# Nanobody substitutions against a VapC family toxin

The target was a type II toxin-antitoxin system VapC family toxin from Oscillospiraceae.

Target sequence: MKKVVFDTNVILNAAMGRDGSEMAQQLIQSVVDGEIAGTVTANSITDIHYIVKKRAGDEKARMVVYNVLALFDIAPVDGDACSMALNTDMSDYEDAVLAVCAAREGADYIATNDEGLIKAKGSPVTALRPGDVMKAIVDR

Starting nanobody, numbered sequentially along the chain: QVQLVETGGGLVQPGGSLRLSCTASGFTFSDKHITWYRQAPGKQRELVAVILVPGDGTNYTDSVRGRFTISRDNTKNMVYLQMNSLKPEDTAVYYCNVKGAGSWGQGTQVTVSS

All structures and outcomes described here were computed rather than measured, so real binding may differ.

## CDR1 and CDR3

According to the structural model, the first mutant, p.Lys32His with p.Ala101Asn, increased binding over the starting nanobody. Binder position 32, in CDR1, had no lasting contact with the target as either lysine or histidine. In CDR3, Ala101 had also stayed clear, whereas Asn101 grazed target Asp33 and Gly34. Nearby, binder Lys99 gained a salt bridge to target Asp73. That charge pair may explain the benefit, but neither substitution was tested alone. Both were carried forward in the working design, the best sequence so far.

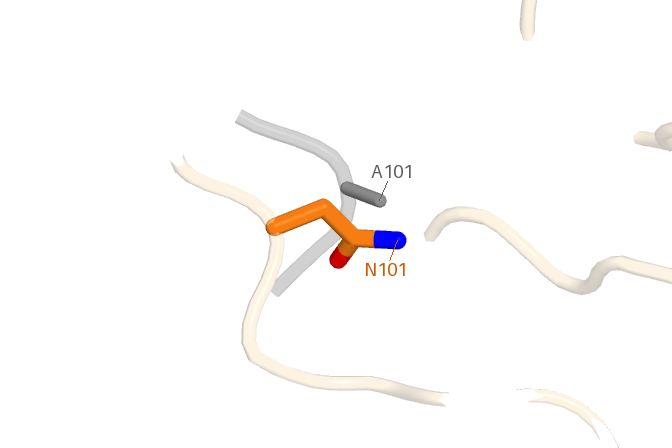
The p.Ala101Asn site, with the old side chain gray and the new one orange; target residues, blue in the close-ups, are too distant to appear here. In every panel, a dashed line is a polar contact in that particular model; the description keeps to bonds found in a majority of the models.

Introduced into this working design, p.His33Leu was a large setback for predicted binding. Leucine lay against target Ala70 just as histidine had, but its neighbours fared differently: binder Leu47, Val50 and Leu52 lost their contacts with target Asn67, Tyr66 and Ala70, respectively. A new hydrogen bond from binder Lys99 to the backbone of target Leu69 evidently did not compensate. A branched, nonpolar side chain here seemed to disturb the fit along the target helix, and His33 stayed.

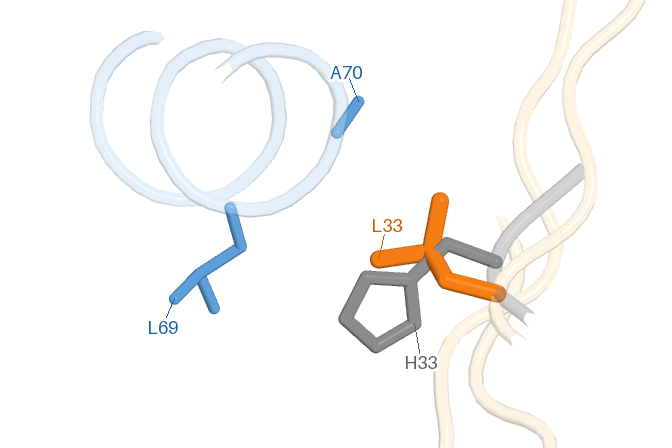
Binder p.His33Leu beside target Leu69 and Ala70.

## CDR2 and the helix around target Tyr66

With p.Thr58Val and p.Asn59Met on the binder, predicted affinity fell far below that of the working design. Binder position 58 only brushed target Tyr66, before and after. Binder Asn59 had rested on that tyrosine, and the longer methionine also reached target Arg62 and Met63. The wider contact did not explain the drop. Removing two neighbouring polar side chains may have been costly, but their effects could not be separated, and neither substitution was kept.

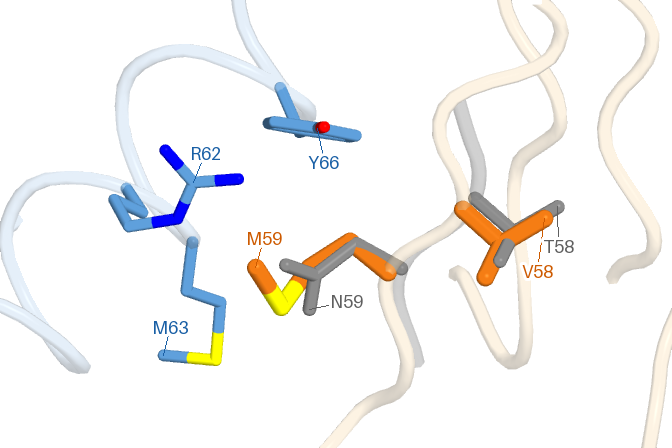
Binder p.Thr58Val and p.Asn59Met with target Arg62, Met63 and Tyr66.

If p.Leu52Ile was made, binding was expected to be comparable to the working design. Binder Leu52 had spanned target Tyr66, Leu69 and Ala70, a largely hydrophobic patch. Isoleucine, which branches closer to the backbone, reached only the tyrosine. Meanwhile, binder His33 picked up target Leu69 and binder Asn59 picked up target Met63, perhaps making up the difference. The working design retained leucine.

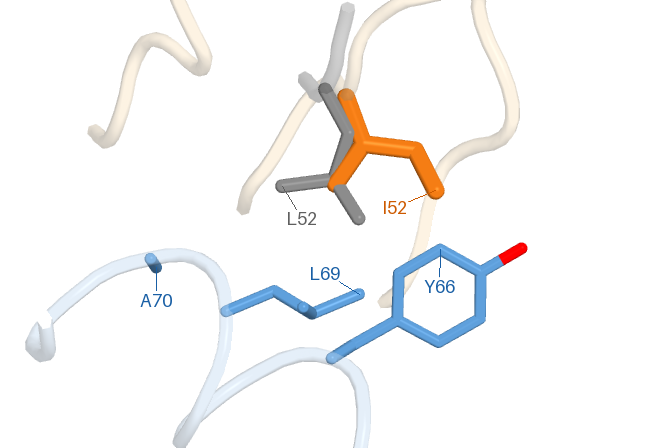
Binder p.Leu52Ile facing target Tyr66, Leu69 and Ala70.

Comparing p.Asn59Ser with the working design gave a tie in predicted binding. Serine sat against target Tyr66 as asparagine had, and binder Arg65 added close contact with its salt-bridge partner, target Glu59. A small polar side chain apparently sufficed at this position, but with nothing gained, Asn59 remained.

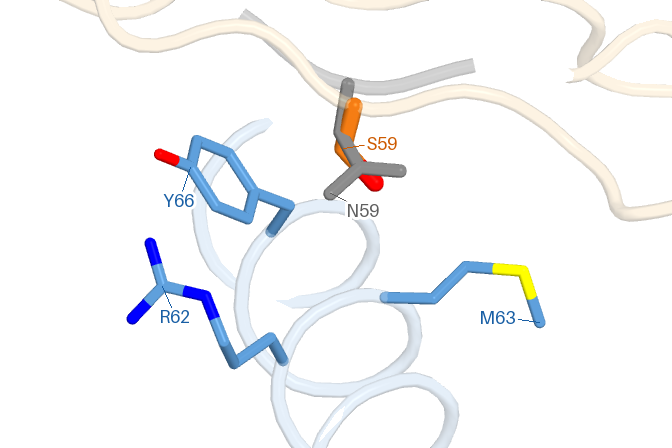
Binder p.Asn59Ser near target Arg62, Met63 and Tyr66.

## CDR3 and CDR2 at the target's loops, strands and helix

In the model, p.Leu52Ile together with p.Gly102Tyr decreased binding. Binder Ile52 again touched only target Tyr66. Binder Gly102 had skimmed target Asp33 and Gly34, while the tyrosine replacing it leaned on target Met1 and Gly34. Elsewhere, binder His33 traded target Ala70 for Leu69, binder Asn59 and Arg65 met target Met63, and that arginine lost its salt bridge to target Glu59. Since p.Leu52Ile alone had been neutral, the bulky tyrosine was the likelier cause, by itself or in combination. The pair was dropped.

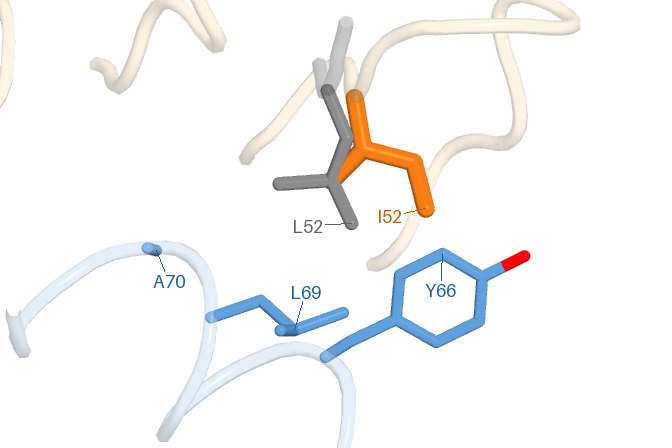
The p.Leu52Ile site of this double mutant, with target Tyr66, Leu69 and Ala70.

Introduced into CDR3, p.Gly100Asn was an improvement for predicted binding. Glycine had made only glancing contact with target Met1 and Gly34. Asparagine settled against target Ala37 and hydrogen-bonded to target Asp73, both strand residues. Its short amide can donate a hydrogen bond to a carboxylate while adding little bulk, which probably suited this spot. Asn100 joined the working design.

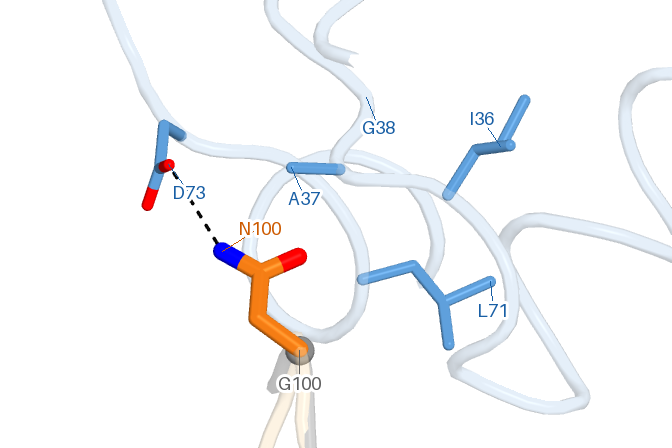
Binder p.Gly100Asn among target Ile36, Ala37, Gly38, Leu71 and Asp73.

The mutant carrying p.Val50Asn and p.Gly57Val roughly matched the updated working design in predicted affinity. Binder Val50 had contacted target Tyr66 and Ala70; asparagine kept the alanine, left the tyrosine and hydrogen-bonded to target Asn67. Binder Val57 now covered target Tyr66, which glycine had scarcely reached.

In addition, binder His33 hydrogen-bonded to the backbone of target Leu69, binder Arg45 formed a salt bridge with target Asp33, and binder Leu47 touched target Val32. The cost of taking an amide out of water may have cancelled these gains. Neither substitution was adopted.

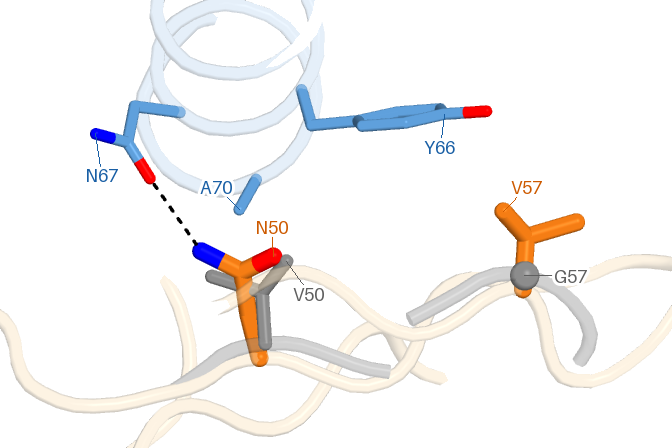
Binder p.Val50Asn and p.Gly57Val with target Tyr66, Asn67 and Ala70.

With p.Asn100Met, binding was expected to be poorer. Methionine gave up the contact with target Ala37 and the hydrogen bond to target Asp73, and found no stable partner instead. Binder His33 also came away from target Ala70. A longer side chain with no hydrogen-bond donor apparently could not stand in for the amide, so Asn100 stayed.

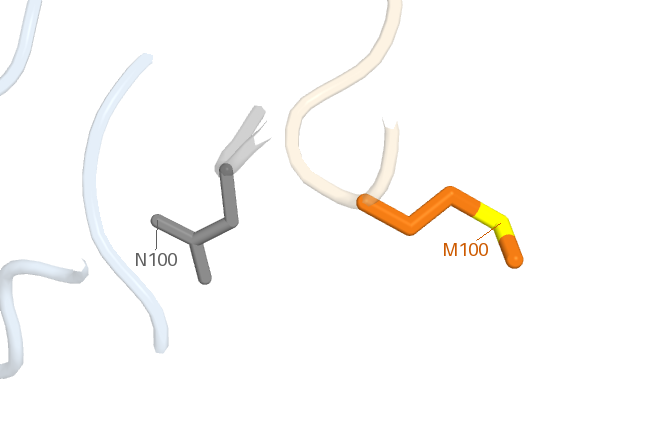
Binder p.Asn100Met, with the previous binder overlaid on the new pose and no target residue near enough to draw.

Between p.His33Tyr and the working design, predicted binding strongly favored the working design. The tyrosine lay on target Leu69 instead of Ala70. Binder Val50 lost target Tyr66, and binder Leu52 lost target Leu69 and Ala70. Binder Asn59 and Lys99 did gain hydrogen bonds to the target backbone at Met63 and Leu69, respectively, and binder Arg65 touched that methionine. As with leucine at position 33, however, disrupted CDR2 packing seemed to matter more, and the mutant was discarded.

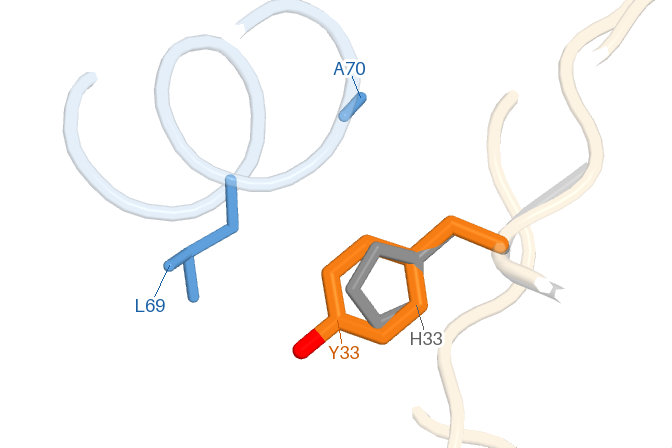
Binder p.His33Tyr next to target Leu69 and Ala70.

According to the model, combining p.Gly57Leu with p.Asn100Gly decreased binding. Binder Leu57 made fuller contact with target Tyr66 than glycine had, and binder Arg45 gained a salt bridge to target Asp33. The reversion at position 100, though, exchanged the hold on target Ala37 and Asp73 for a faint touch on Met1 and Gly34. Undoing that earlier gain was the probable cause, and the working design did not change.

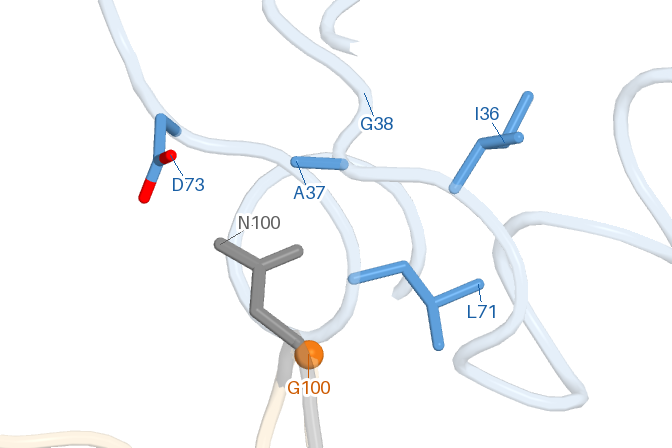
Binder p.Asn100Gly with target Ile36, Ala37, Gly38, Leu71 and Asp73.

Introduced on its own, p.Gly102Trp was a setback for predicted binding. Where glycine had lightly touched target Asp33 and Gly34, the indole pressed against target Met1 and Gly34. No contact was lost elsewhere, so the contacts offered no clear explanation. Taken with the earlier tyrosine result, this suggested that CDR3 needed glycine's small size or backbone freedom here. Gly102 was retained.

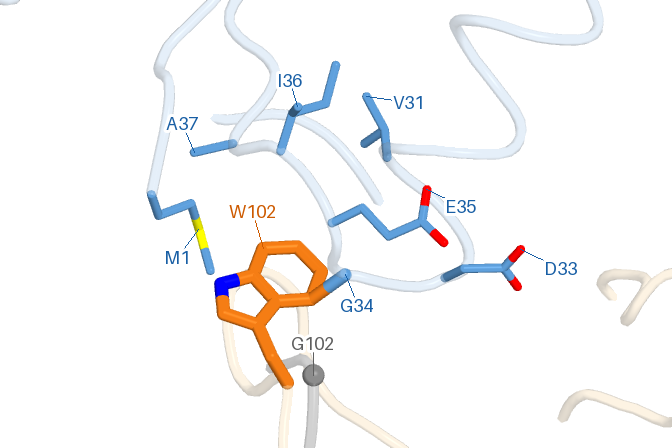
Binder p.Gly102Trp near target Met1, Val31, Asp33, Gly34, Glu35, Ile36 and Ala37.

With only p.Gly57Leu on the binder, predicted affinity was about level with the working design. Leucine again turned a marginal contact with target Tyr66 into proper packing, and binder Arg45 again paired with target Asp33, without evident benefit. The substitution was not kept, but it strengthened the case that losing Asn100 had hurt the earlier double mutant.

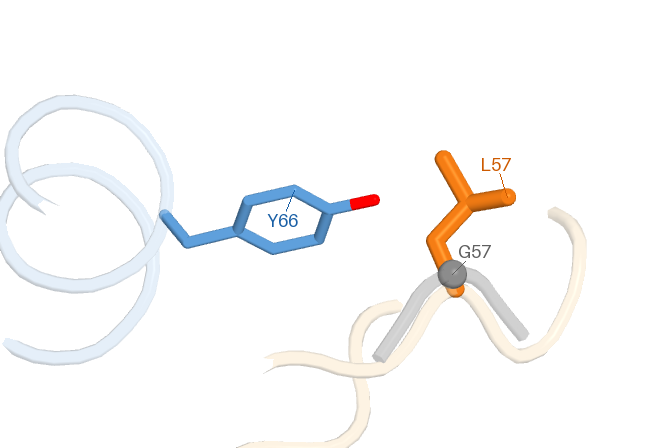
Binder p.Gly57Leu alongside target Tyr66.

If p.Asn100Ile was made, binding was expected to be much poorer. Like methionine, isoleucine lost target Ala37 and Asp73 and made no persistent contact, while binder His33 left target Ala70. Binder Asn59 reached target Met63 and binder Lys99 hydrogen-bonded to the backbone of target Leu69, but these did not rescue the mutant. Besides lacking a donor, the β-branched side chain may have constrained the loop. Asn100 stayed.

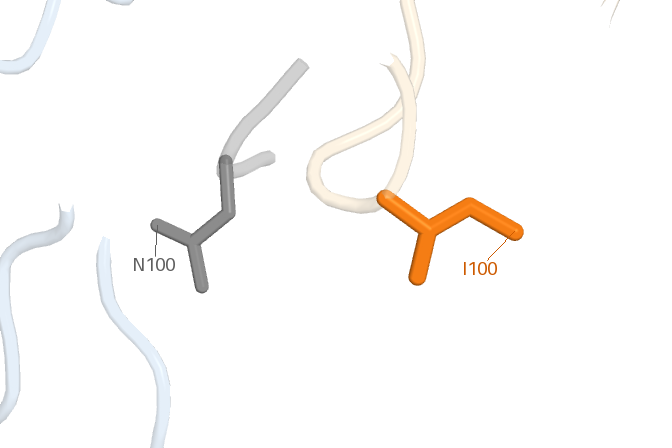
Binder p.Asn100Ile, with the previous binder superimposed on the new pose and no target residue within drawing range.

## Around target Leu69, Ala70 and Asp73

Set against the working design, p.His33Asn tied in predicted binding. Asparagine replaced histidine's packing against target Ala70 with a hydrogen bond to the backbone of target Leu69, and the neighbouring contacts survived. Given the leucine and tyrosine results, this position appeared to prefer a compact polar side chain. His33 remained in place.

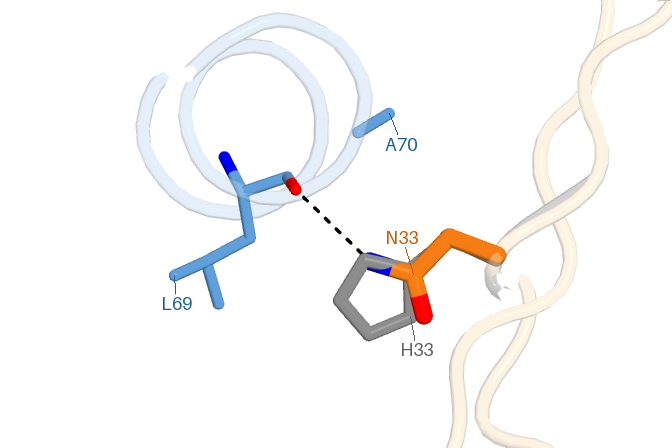
Binder p.His33Asn beside target Leu69 and Ala70.

The model indicated that p.Leu52Asn greatly decreased binding. Asparagine made no sustained contact where leucine had covered target Tyr66, Leu69 and Ala70. The losses spread: binder His33 left target Ala70, binder Leu47 left target Asn67, and binder Lys99 traded its salt bridge with target Asp73 for a hydrogen bond to the backbone of target Leu69. Because isoleucine had been tolerated, hydrophobic character was probably what this patch required. Leu52 was retained.

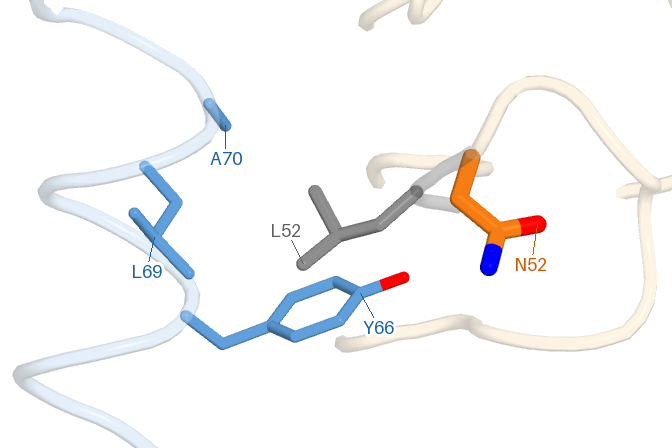
Binder p.Leu52Asn facing target Tyr66, Leu69 and Ala70.

Introduced at the end of CDR1, p.Thr35Pro was an improvement for predicted binding. Threonine and proline both only grazed target Ala70, so the effect looked indirect. Binder His33 gained a hydrogen bond to the backbone of target Leu69, and binder Gly102 formed a backbone-to-backbone hydrogen bond with target Gly34. Proline restricts backbone geometry and may have positioned these residues more favorably. Pro35 entered the working design.

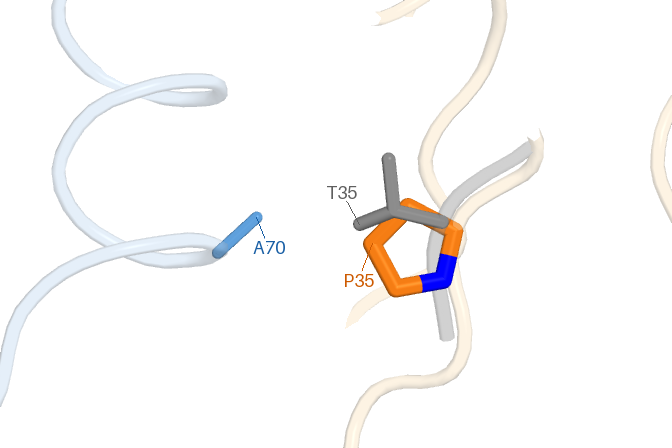
Binder p.Thr35Pro near target Ala70.

With p.Asn59Arg and p.Asn100His on the binder, predicted affinity dropped far below that of the new working design. Binder Arg59 rested on target Tyr66 as asparagine had. Binder His100 preserved the Ala37 contact and Asp73 hydrogen bond on the target, adding packing and a backbone hydrogen bond at target Gly38. Binder Arg45 also gained a salt bridge to target Asp33. These contacts did not account for the result. Extra bulk, or a positive charge near target Arg62, might have contributed, but neither substitution was isolated. Both were rejected.

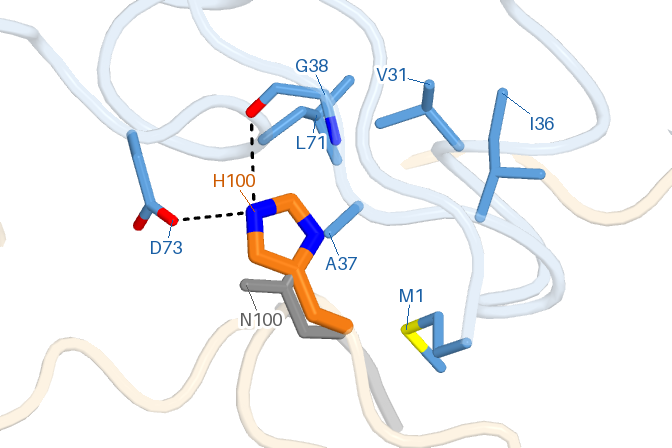
Binder p.Asn100His among target Met1, Val31, Ile36, Ala37, Gly38, Leu71 and Asp73.

## The interface as a whole

The best design carried p.Lys32His, p.Thr35Pro, p.Gly100Asn and p.Ala101Asn. It was predicted to bind far better than the starting nanobody, and its interface was modelled with confidence.

Final sequence: QVQLVETGGGLVQPGGSLRLSCTASGFTFSDHHIPWYRQAPGKQRELVAVILVPGDGTNYTDSVRGRFTISRDNTKNMVYLQMNSLKPEDTAVYYCNVKNNGSWGQGTQVTVSS

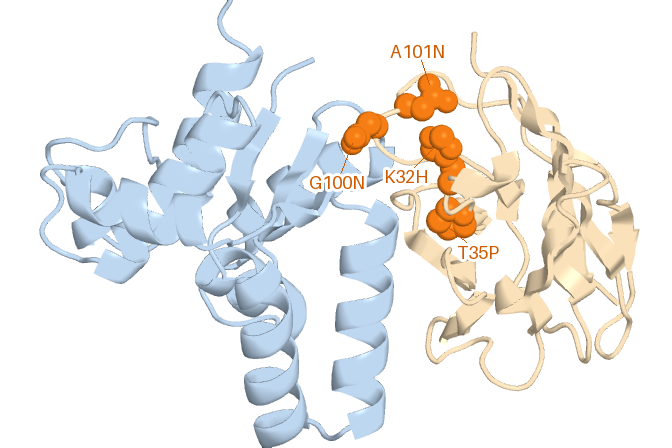
The final complex, with the target pale blue, the binder pale orange and side chains that differ from the start as orange spheres.

Along the target helix bearing Tyr66, Leu69 and Ala70, the predictions favored an aliphatic residue at binder position 52, either leucine or isoleucine, and a compact polar one at 33, either histidine or asparagine. They also favored proline at 35, apparently for indirect support, and accepted asparagine or serine at 59.

In CDR3, they favored Asn100 against target Ala37 and hydrogen-bonded to target Asp73, which also formed a salt bridge with binder Lys99. Binder position 102 did best as glycine, with its backbone bonded to target Gly34.

The framework carried the rest, although it was never varied. Binder Tyr37 and Leu47 covered target Leu71, binder Gln44 and Arg45 met target Gln29, binder Trp104 engaged target Asp33, and binder Arg65 paired with target Glu59.

On the binder, the predictions argued against leucine or tyrosine at 33, asparagine at 52, glycine or hydrophobic residues at 100, and large aromatics at 102. Long side chains at 59 were suspect, though only tested alongside other substitutions. Overall, they favored preserving the hydrophobic patch and placing short polar groups well over adding bulk to touch more of the target.